Mutating a nanobody against a RelE/StbE family toxin

The target is a type II toxin-antitoxin system mRNA interferase toxin of the RelE/StbE family, from the Parcubacteria group.

Target sequence: MHILYHKDFKKDYKKAPKKVREQFKERRTLFEQDRAHPLLEDHPLKQNWQGTRSFNINCDWRVVYRLLAEGVVEIVAMGTHHQLYGK

Starting nanobody, numbered sequentially along the chain: QVQLVESGGGLVQAGGSLRLSCAASRRTSSIDIMAWFRQAPGKEREFVAKIKLVTGTTTYGDSVKGRFTISRDNAEYLVYLQMDSLKPEDTAVYYCAANDDVTDSDDGSDYEYWGQGTQVTVSS

Structure prediction before any mutation:
């Protein structure tokens, strides 16, 4: 698996608490090993995020990504459930 | 909190060599890359070299390829810049910087941790 990081994700990542950034790296490793792992809750998104997918960093924080090609993933956003999906 | 401390700067004649060191106060999972940048008076900051701490993979700026070598000492949390065949154009303040592999860049805009800098002066 090859992971690319969108510039918008890099901005989200730098604003996140250090604990969350460390948890992201742990979940990134799990995601690379097994996308179907239950802790990730990997699933497609709808509406404003159509064409993307999400996996969990922790109980609140999420990663948004898209599949570009076989084995190629682009992570496009990171945030809390509220920050990403809002009102 | 990570602190970076540079040392080894000084005055040297053209054609000479210097070895800069950068010590990180501790290694955390948020630091994957250490790099050197430099800034001459009146010029923009320039990328010099970087090293990925886990793999040892190195990247160099075009103006220093073949003359400078970045390396690391994992046992002491140190990164070195060996500067050979020094030219007056290498005169600058040299900054150590550290970053995360997610926010890696060559322009330095995304680097989170910076040292205070060490002066290198190359006389003709």
């Amino acid at each position: 698996m090859h992971i690319l990081y969108h510039k918008d994700f890099k901005k989200d990542y730098k604003k996140a608490p250090k604990k969350v950034r460390e948890q992201f790296k742990e979940r990134r490793t799990l995601f690379e090993q097994d996308r179907a792992h239950p802790l990730l809750e990997d699933h497609p998104l709808k509406q404003n995020w159509q064409g993307t997918r999400s996996f969990n960093i922790n109980c609140d924080w999420r990663v948004v990504y898209r599949l570009l090609a076989e084995g190629v993933v682009e992570i496009v956003a990171m945030g809390t459930h509220h920050q990403l999906y809002g009102k | 909190q990570v602190q970076l401390v540079e040392s080894g700067g000084g005055l040297v004649q053209a054609g000479g060599s210097l070895r800069l060191s950068c010590a990180a106060s501790r290694r955390t999972s948020s630091i994957d890359i250490m790099a050197w940048f430099r800034q001459a008076p009146g010029k923009e900051r320039e990328f010099v070299a970087k090293i990925k701490l886990v793999t040892g993979t190195t990247t160099y700026g075009d103006s220093v390829k073949g003359r400078f070598t970045i390396s690391r000492d994992n046992a002491e949390y140190l990164v070195y810049l060996q500067m050979d065949s020094l030219k007056p154009e290498d005169t600058a303040v040299y900054y150590c910087a550290a970053n995360d592999d997610v926010t890696d860049s060559d322009d330095g805009s995304d680097y989170e941790y910076w040292g205070q800098g060490t002066q290198v002066t190359v006389s003709s």

Every structure and outcome here is computed, and none has been measured.

1. The first step combines S29E/D101K/Y113W. In the starting nanobody, Ser29 hydrogen-bonds to the target's Glu22 and Lys25, Asp101 forms a salt bridge with its Arg28, and Tyr113 has no steady contact. The combination is predicted to be damaging and is dropped. No reliable complex emerges. Like charges could repel at both 29 and 101, although the effects cannot be separated.

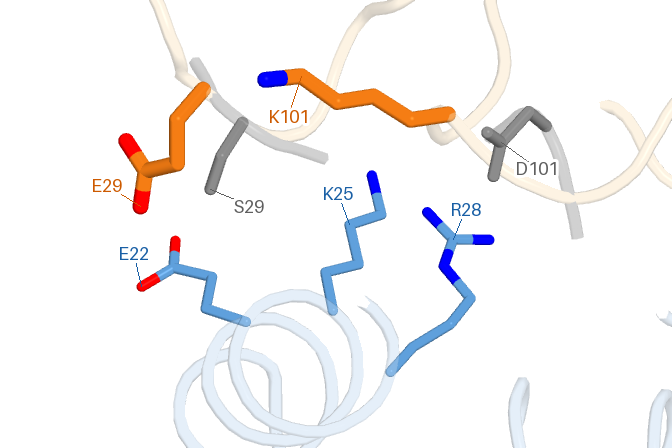
S29E and D101K overlaid on the earlier pose near target Glu22, Lys25 and Arg28, with old side chains gray, new ones orange and target residues blue. Throughout, dashed lines are the polar contacts of just the one model drawn; the text goes by what most predictions agree on, which may be fewer bonds.

2. D32S/D100H/D101Y replaces three aspartates. Asp32 and Asp100 pair with the target's Lys25, Asp100 also packs against and hydrogen-bonds to its Tyr13, and Asp101 pairs with its Arg28. Predicted affinity is lower, so the starting design stands. The variant has no dependable pose, plausibly because so much negative charge is withdrawn from a basic surface.

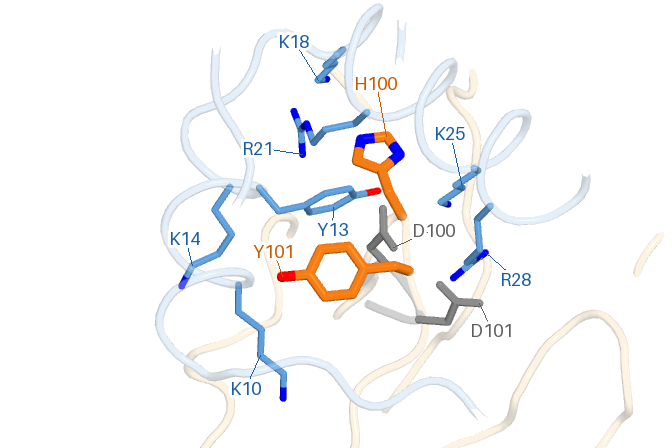
D100H and D101Y overlaid on the earlier pose, near target Tyr13, Lys25 and Arg28.

3. T103L changes a CDR3 threonine that rests against the target's Tyr13 and Lys14. The mutation is predicted to be advantageous, and this becomes the best design so far. Leucine keeps those contacts and reaches target Lys10, which also gains a salt bridge with the nanobody's Asp110. Lysines have long hydrocarbon stems, and these, with the tyrosine ring, probably suit a larger nonpolar partner.

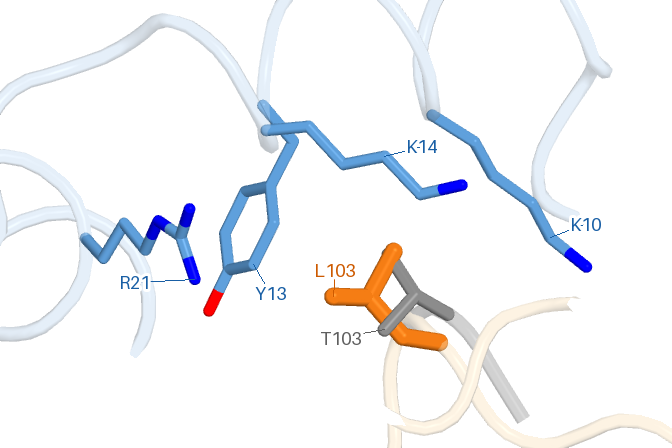
T103L with target Lys10, Tyr13, Lys14 and Arg21.

4. Y113E replaces a CDR3 tyrosine that now hydrogen-bonds to the target's Lys18. Predicted affinity is about the same, and tyrosine stays. The glutamate finds no lasting partner despite its complementary charge, which suggests that the hydrogen bond contributes little.

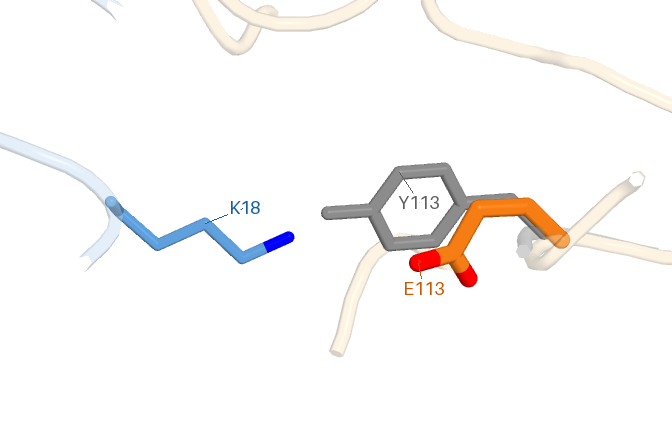
Y113E with target Lys18.

5. D101G removes the CDR3 side chain that pairs with the target's Arg28. The variant is predicted to bind far worse and is discarded. Its position on the target is uncertain. Glycine both forfeits the salt bridge and loosens the backbone, and either could unsettle the loop.

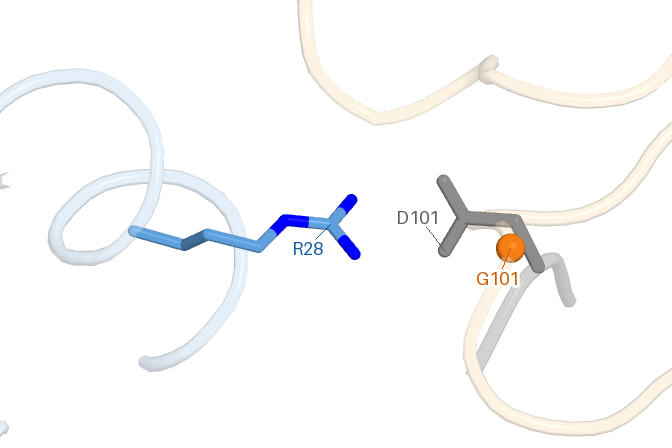
D101G with target Arg28.

6. D32N puts an amide in place of the CDR1 carboxylate that bridges to the target's Lys25. This is predicted to be damaging, so Asp32 remains. No convincing pose is found. Asparagine is nearly the same size as aspartate, so the missing charge is the likely cause.

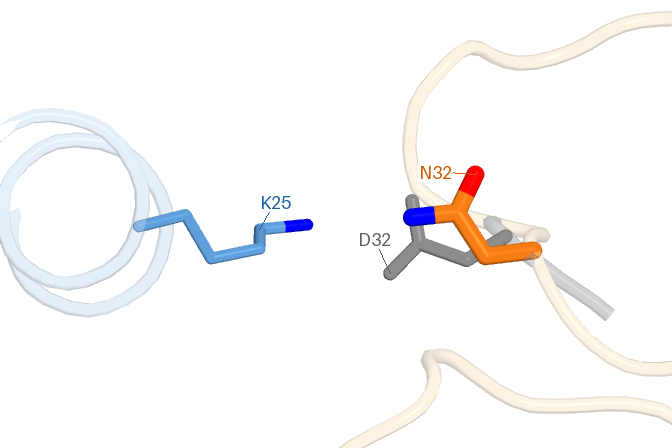
D32N with target Lys25.

7. S29N enlarges the CDR1 serine that hydrogen-bonds to the target's Glu22. The change is predicted to be tolerated, without gain, and is not kept. Asparagine only grazes Glu22, so the serine's bond appears dispensable.

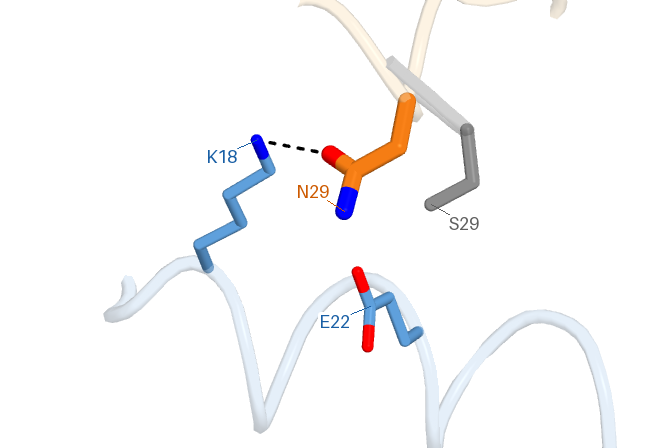
S29N near target Lys18 and Glu22, with the old nanobody overlaid on the new pose.

8. D101Y/E112Q/Y113E alters three CDR3 residues. Asp101 pairs with the target's Arg28, Glu112 pairs with its Lys18 and Arg21, and Tyr113 hydrogen-bonds to Lys18. The variant is predicted to bind worse and is set aside. It cannot be placed with confidence. Since Y113E alone makes little difference, suspicion falls on the acids lost at 101 and 112, though neither is singled out.

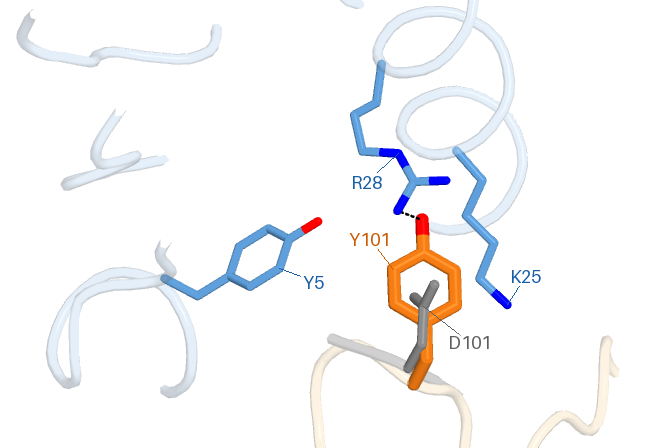
D101Y with target Tyr5, Lys25 and Arg28.

9. L103S substitutes a small polar residue for the leucine lying against the target's Lys10, Tyr13 and Lys14. Predicted affinity is far lower, and leucine is retained. The complex is no longer well defined, presumably because serine offers too little nonpolar surface to cover this patch.

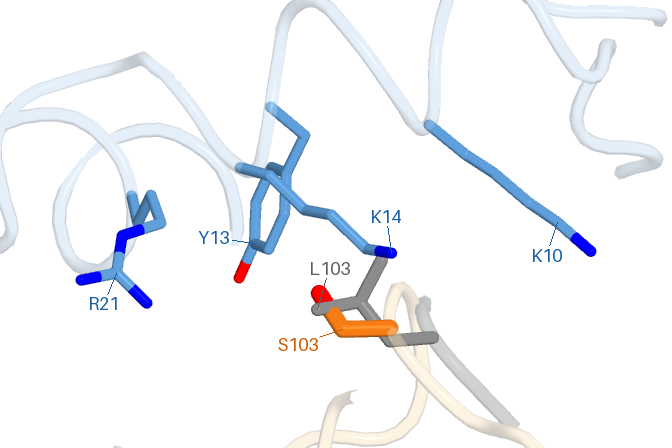
L103S with target Lys10, Tyr13, Lys14 and Arg21.

10. Next comes S30Y/V102I/L103G. Ser30 in CDR1 brushes the target's Lys25, Val102 sits among its Tyr5, Phe9, Tyr13 and Phe24, and Leu103 covers its Lys10, Tyr13 and Lys14. Together the mutations are predicted to be severely damaging, and none is kept. No trustworthy pose results. Given step 9, losing the leucine could be explanation enough, so little is learned about Tyr30 or Ile102.

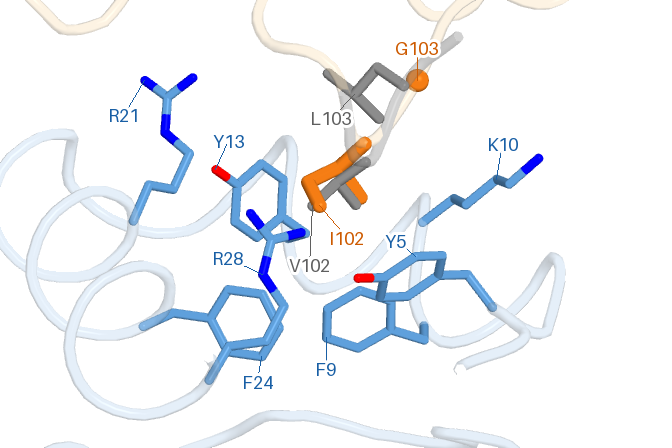
V102I and L103G near target Tyr5, Phe9, Lys10, Tyr13 and Phe24.

11. D104F places an aromatic ring where a CDR3 aspartate only skims the target's Lys10. Predicted affinity hardly moves, so the best design so far still carries T103L alone. The phenylalanine packs against target Tyr5, Phe9, Lys10 and Tyr13, but the nanobody adopts a different pose. The new packing may therefore replace other interactions instead of adding to them.

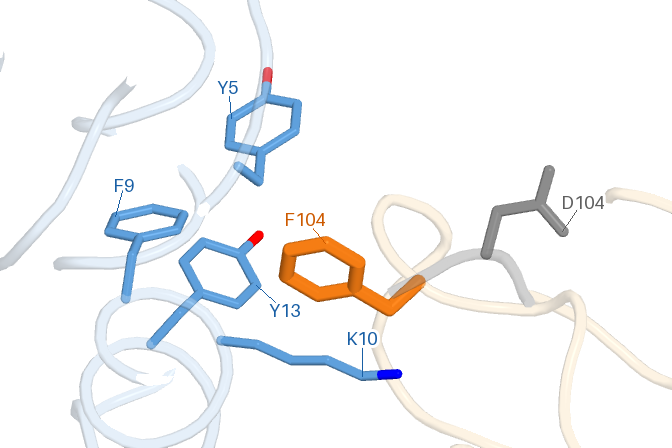
D104F with target Tyr5, Phe9, Lys10 and Tyr13.

12. D106V changes a CDR3 aspartate that has no consistent contact with the target. The variant is predicted to bind better, and Val106 is carried forward. Valine has no steady partner either, so the contacts do not explain the gain. An effect on the loop's shape or its internal charge repulsion is possible.

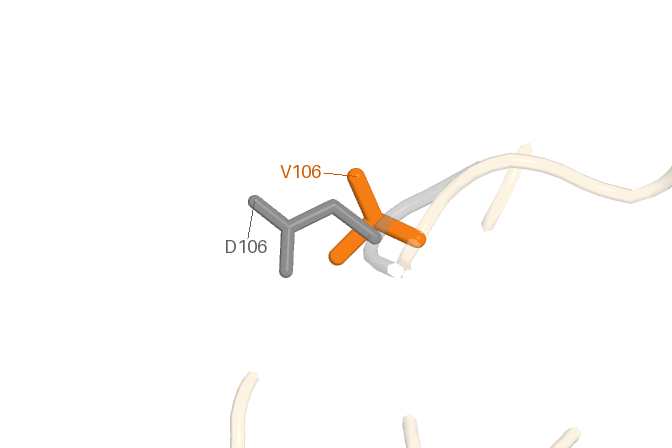
D106V, with no target residue close enough to be drawn.

13. D110E lengthens a CDR3 acid that forms a salt bridge with the target's Lys14. The mutation is predicted to be tolerated but brings no advantage, and it is left out. Glutamate makes the same bridge, the flexible lysine probably accommodating either length.

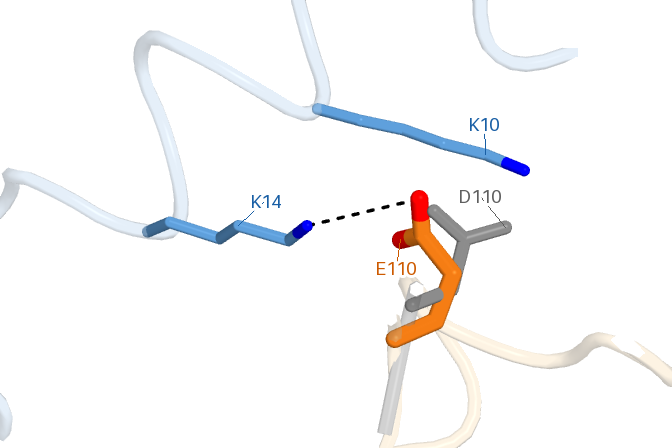
D110E with target Lys10 and Lys14.

14. D101E/G108A/D110L makes three changes in CDR3. Asp101 pairs with the target's Arg28, Gly108 has no stable contact, and Asp110 pairs with its Lys14. Predicted affinity is higher, and all three enter the best design so far. Glu101 preserves the bridge to Arg28, Ala108 has no regular partner, and Leu110 gives up the bridge to Lys14 and packs against target Lys10. Elsewhere, the nanobody's Asp107 and Glu112 gain salt bridges to target Lys7 and Lys18 respectively, Tyr111 gains a backbone hydrogen bond with Lys14, and Val102 loses touch with target Phe24. The loop seems to settle differently, but no one mutation can be credited.

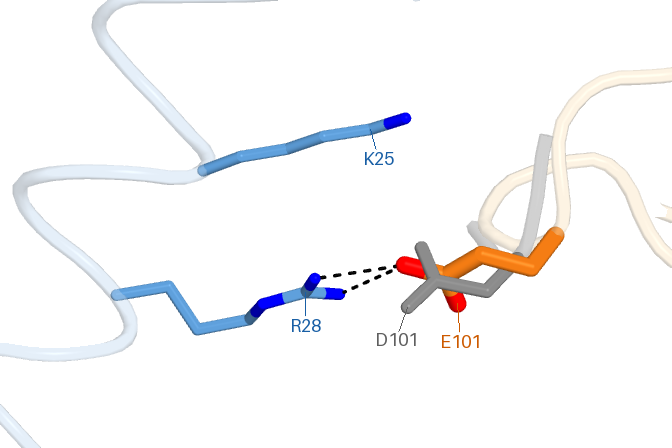
D101E with target Lys25 and Arg28.

15. V102Y introduces a large aromatic side chain where valine nestles against the target's Tyr5, Phe9 and Tyr13. The variant is predicted to bind much worse, and valine stays. No clear binding mode survives. Although the surroundings are aromatic, they probably leave too little room for another ring.

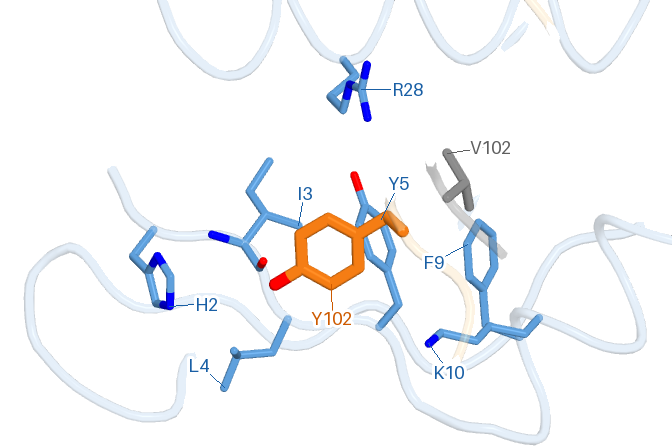
V102Y overlaid on the earlier pose, near target Tyr5, Phe9, Lys10 and Arg28.

16. V102E puts an acid in place of the same valine, among the target's Tyr5, Phe9 and Tyr13. The mutation is predicted to be highly damaging and is rejected. The pose is again unreliable. Shielding a carboxylate from water among aromatic rings is costly, and together with step 15 this suggests a site that needs something both compact and nonpolar.

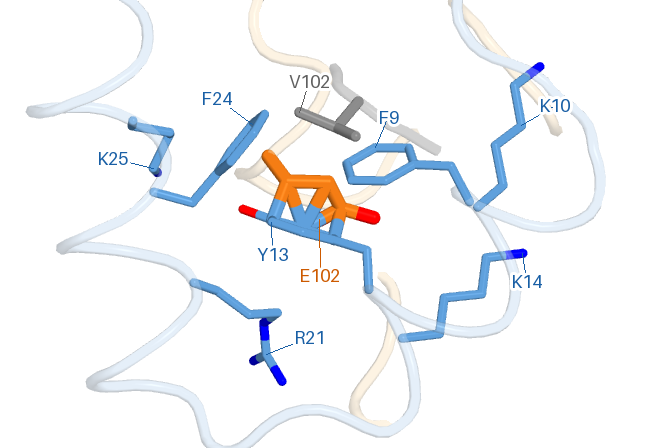
V102E near target Phe9, Tyr13, Phe24 and Lys25.

17. E101N exchanges the glutamate paired with the target's Arg28 for a shorter, neutral amide. Predicted affinity falls sharply, so Glu101 is kept. The nanobody has no secure placement. Asparagine can form hydrogen bonds yet fares poorly, as does every variant lacking an acid here, which points to a need for negative charge.

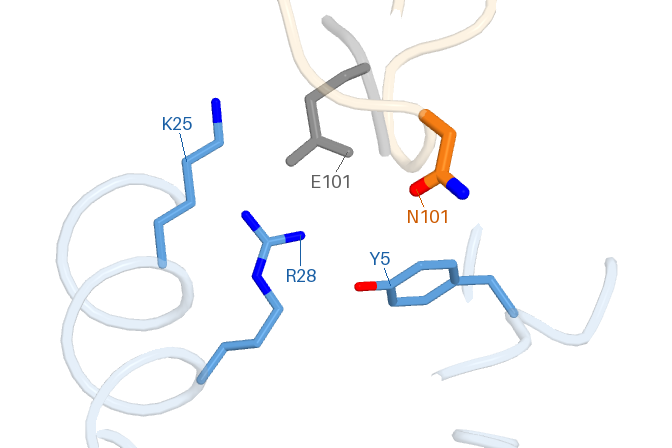
E101N with target Tyr5, Lys25 and Arg28.

18. L103T restores the original threonine in place of the leucine that covers the target's Lys10, Tyr13 and Lys14. The reversion is predicted to bind worse and is not adopted. Threonine touches Lys10 and Tyr13 but misses Lys14, while the nanobody's Val102 regains target Phe24. The order of leucine, then threonine, then serine is consistent with a preference for nonpolar bulk.

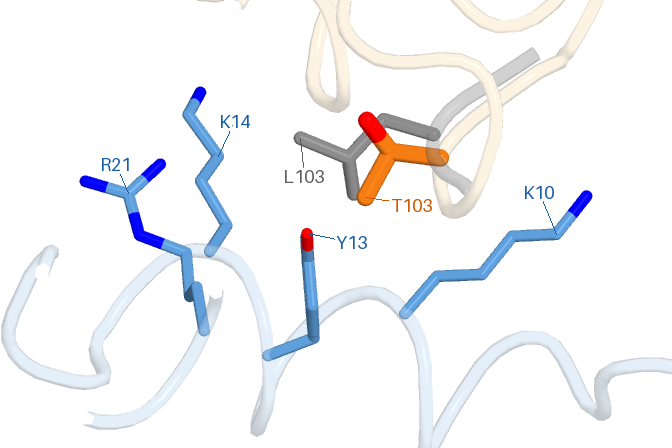
L103T with target Lys10, Tyr13, Lys14 and Arg21.

19. Y111W enlarges a CDR3 aromatic residue whose contact is a backbone hydrogen bond with the target's Lys14. The mutation is predicted to be advantageous and is kept. Tryptophan makes the same bond and adds no other, leaving the gain unexplained by target contacts. The larger ring may help support the loop.

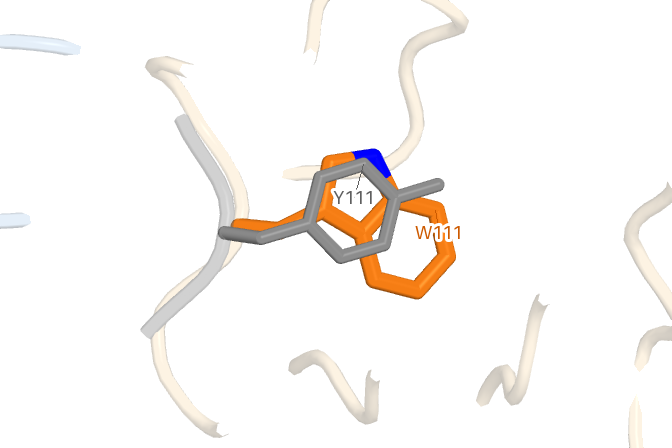
Y111W, with no target residue near enough to be shown.

The best design overall comes from step 19 and carries D101E/T103L/D106V/G108A/D110L/Y111W. It is predicted to bind far better than the starting nanobody, with a confidently modelled interface.

Final sequence: QVQLVESGGGLVQAGGSLRLSCAASRRTSSIDIMAWFRQAPGKEREFVAKIKLVTGTTTYGDSVKGRFTISRDNAEYLVYLQMDSLKPEDTAVYYCAANDEVLDSVDASLWEYWGQGTQVTVSS

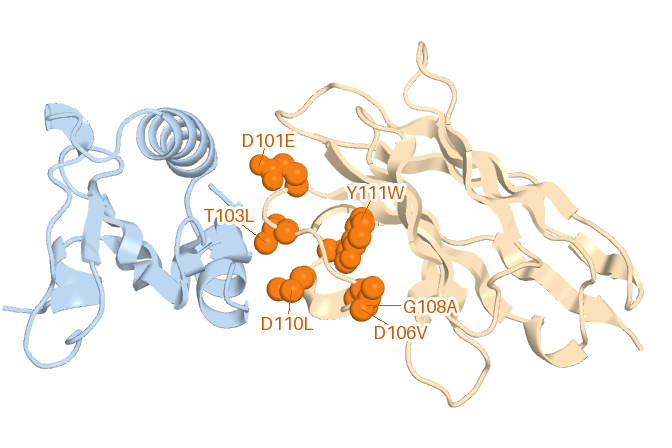
The final complex, with the target pale blue, the nanobody pale orange and the side chains that differ from the start as orange spheres.

Against this largely helical face of the toxin, the predictions favor a nonpolar center bordered by acids, supplied mostly by CDR3. The center needs a compact residue such as valine at nanobody position 102, against target Tyr5, Phe9 and Tyr13, and a larger one such as leucine at 103, across target Lys10, Tyr13 and Lys14. The best-supported acids are aspartate or glutamate at 101, facing target Arg28, and aspartate at 32, facing target Lys25. The nanobody's Asp100, Asp107 and Glu112 also form salt bridges, though none is tested alone. Val106 and Trp111 are favored for reasons the contacts do not reveal, while positions 29, 104, 110 and 113 allow some variation.

The predictions argue against removing the charge at 32 or 101, putting a bulky ring or an acid at 102, and shrinking the side chain at 103. Basic as this surface is, they do not favor acids everywhere: the best design does without those at 106 and 110.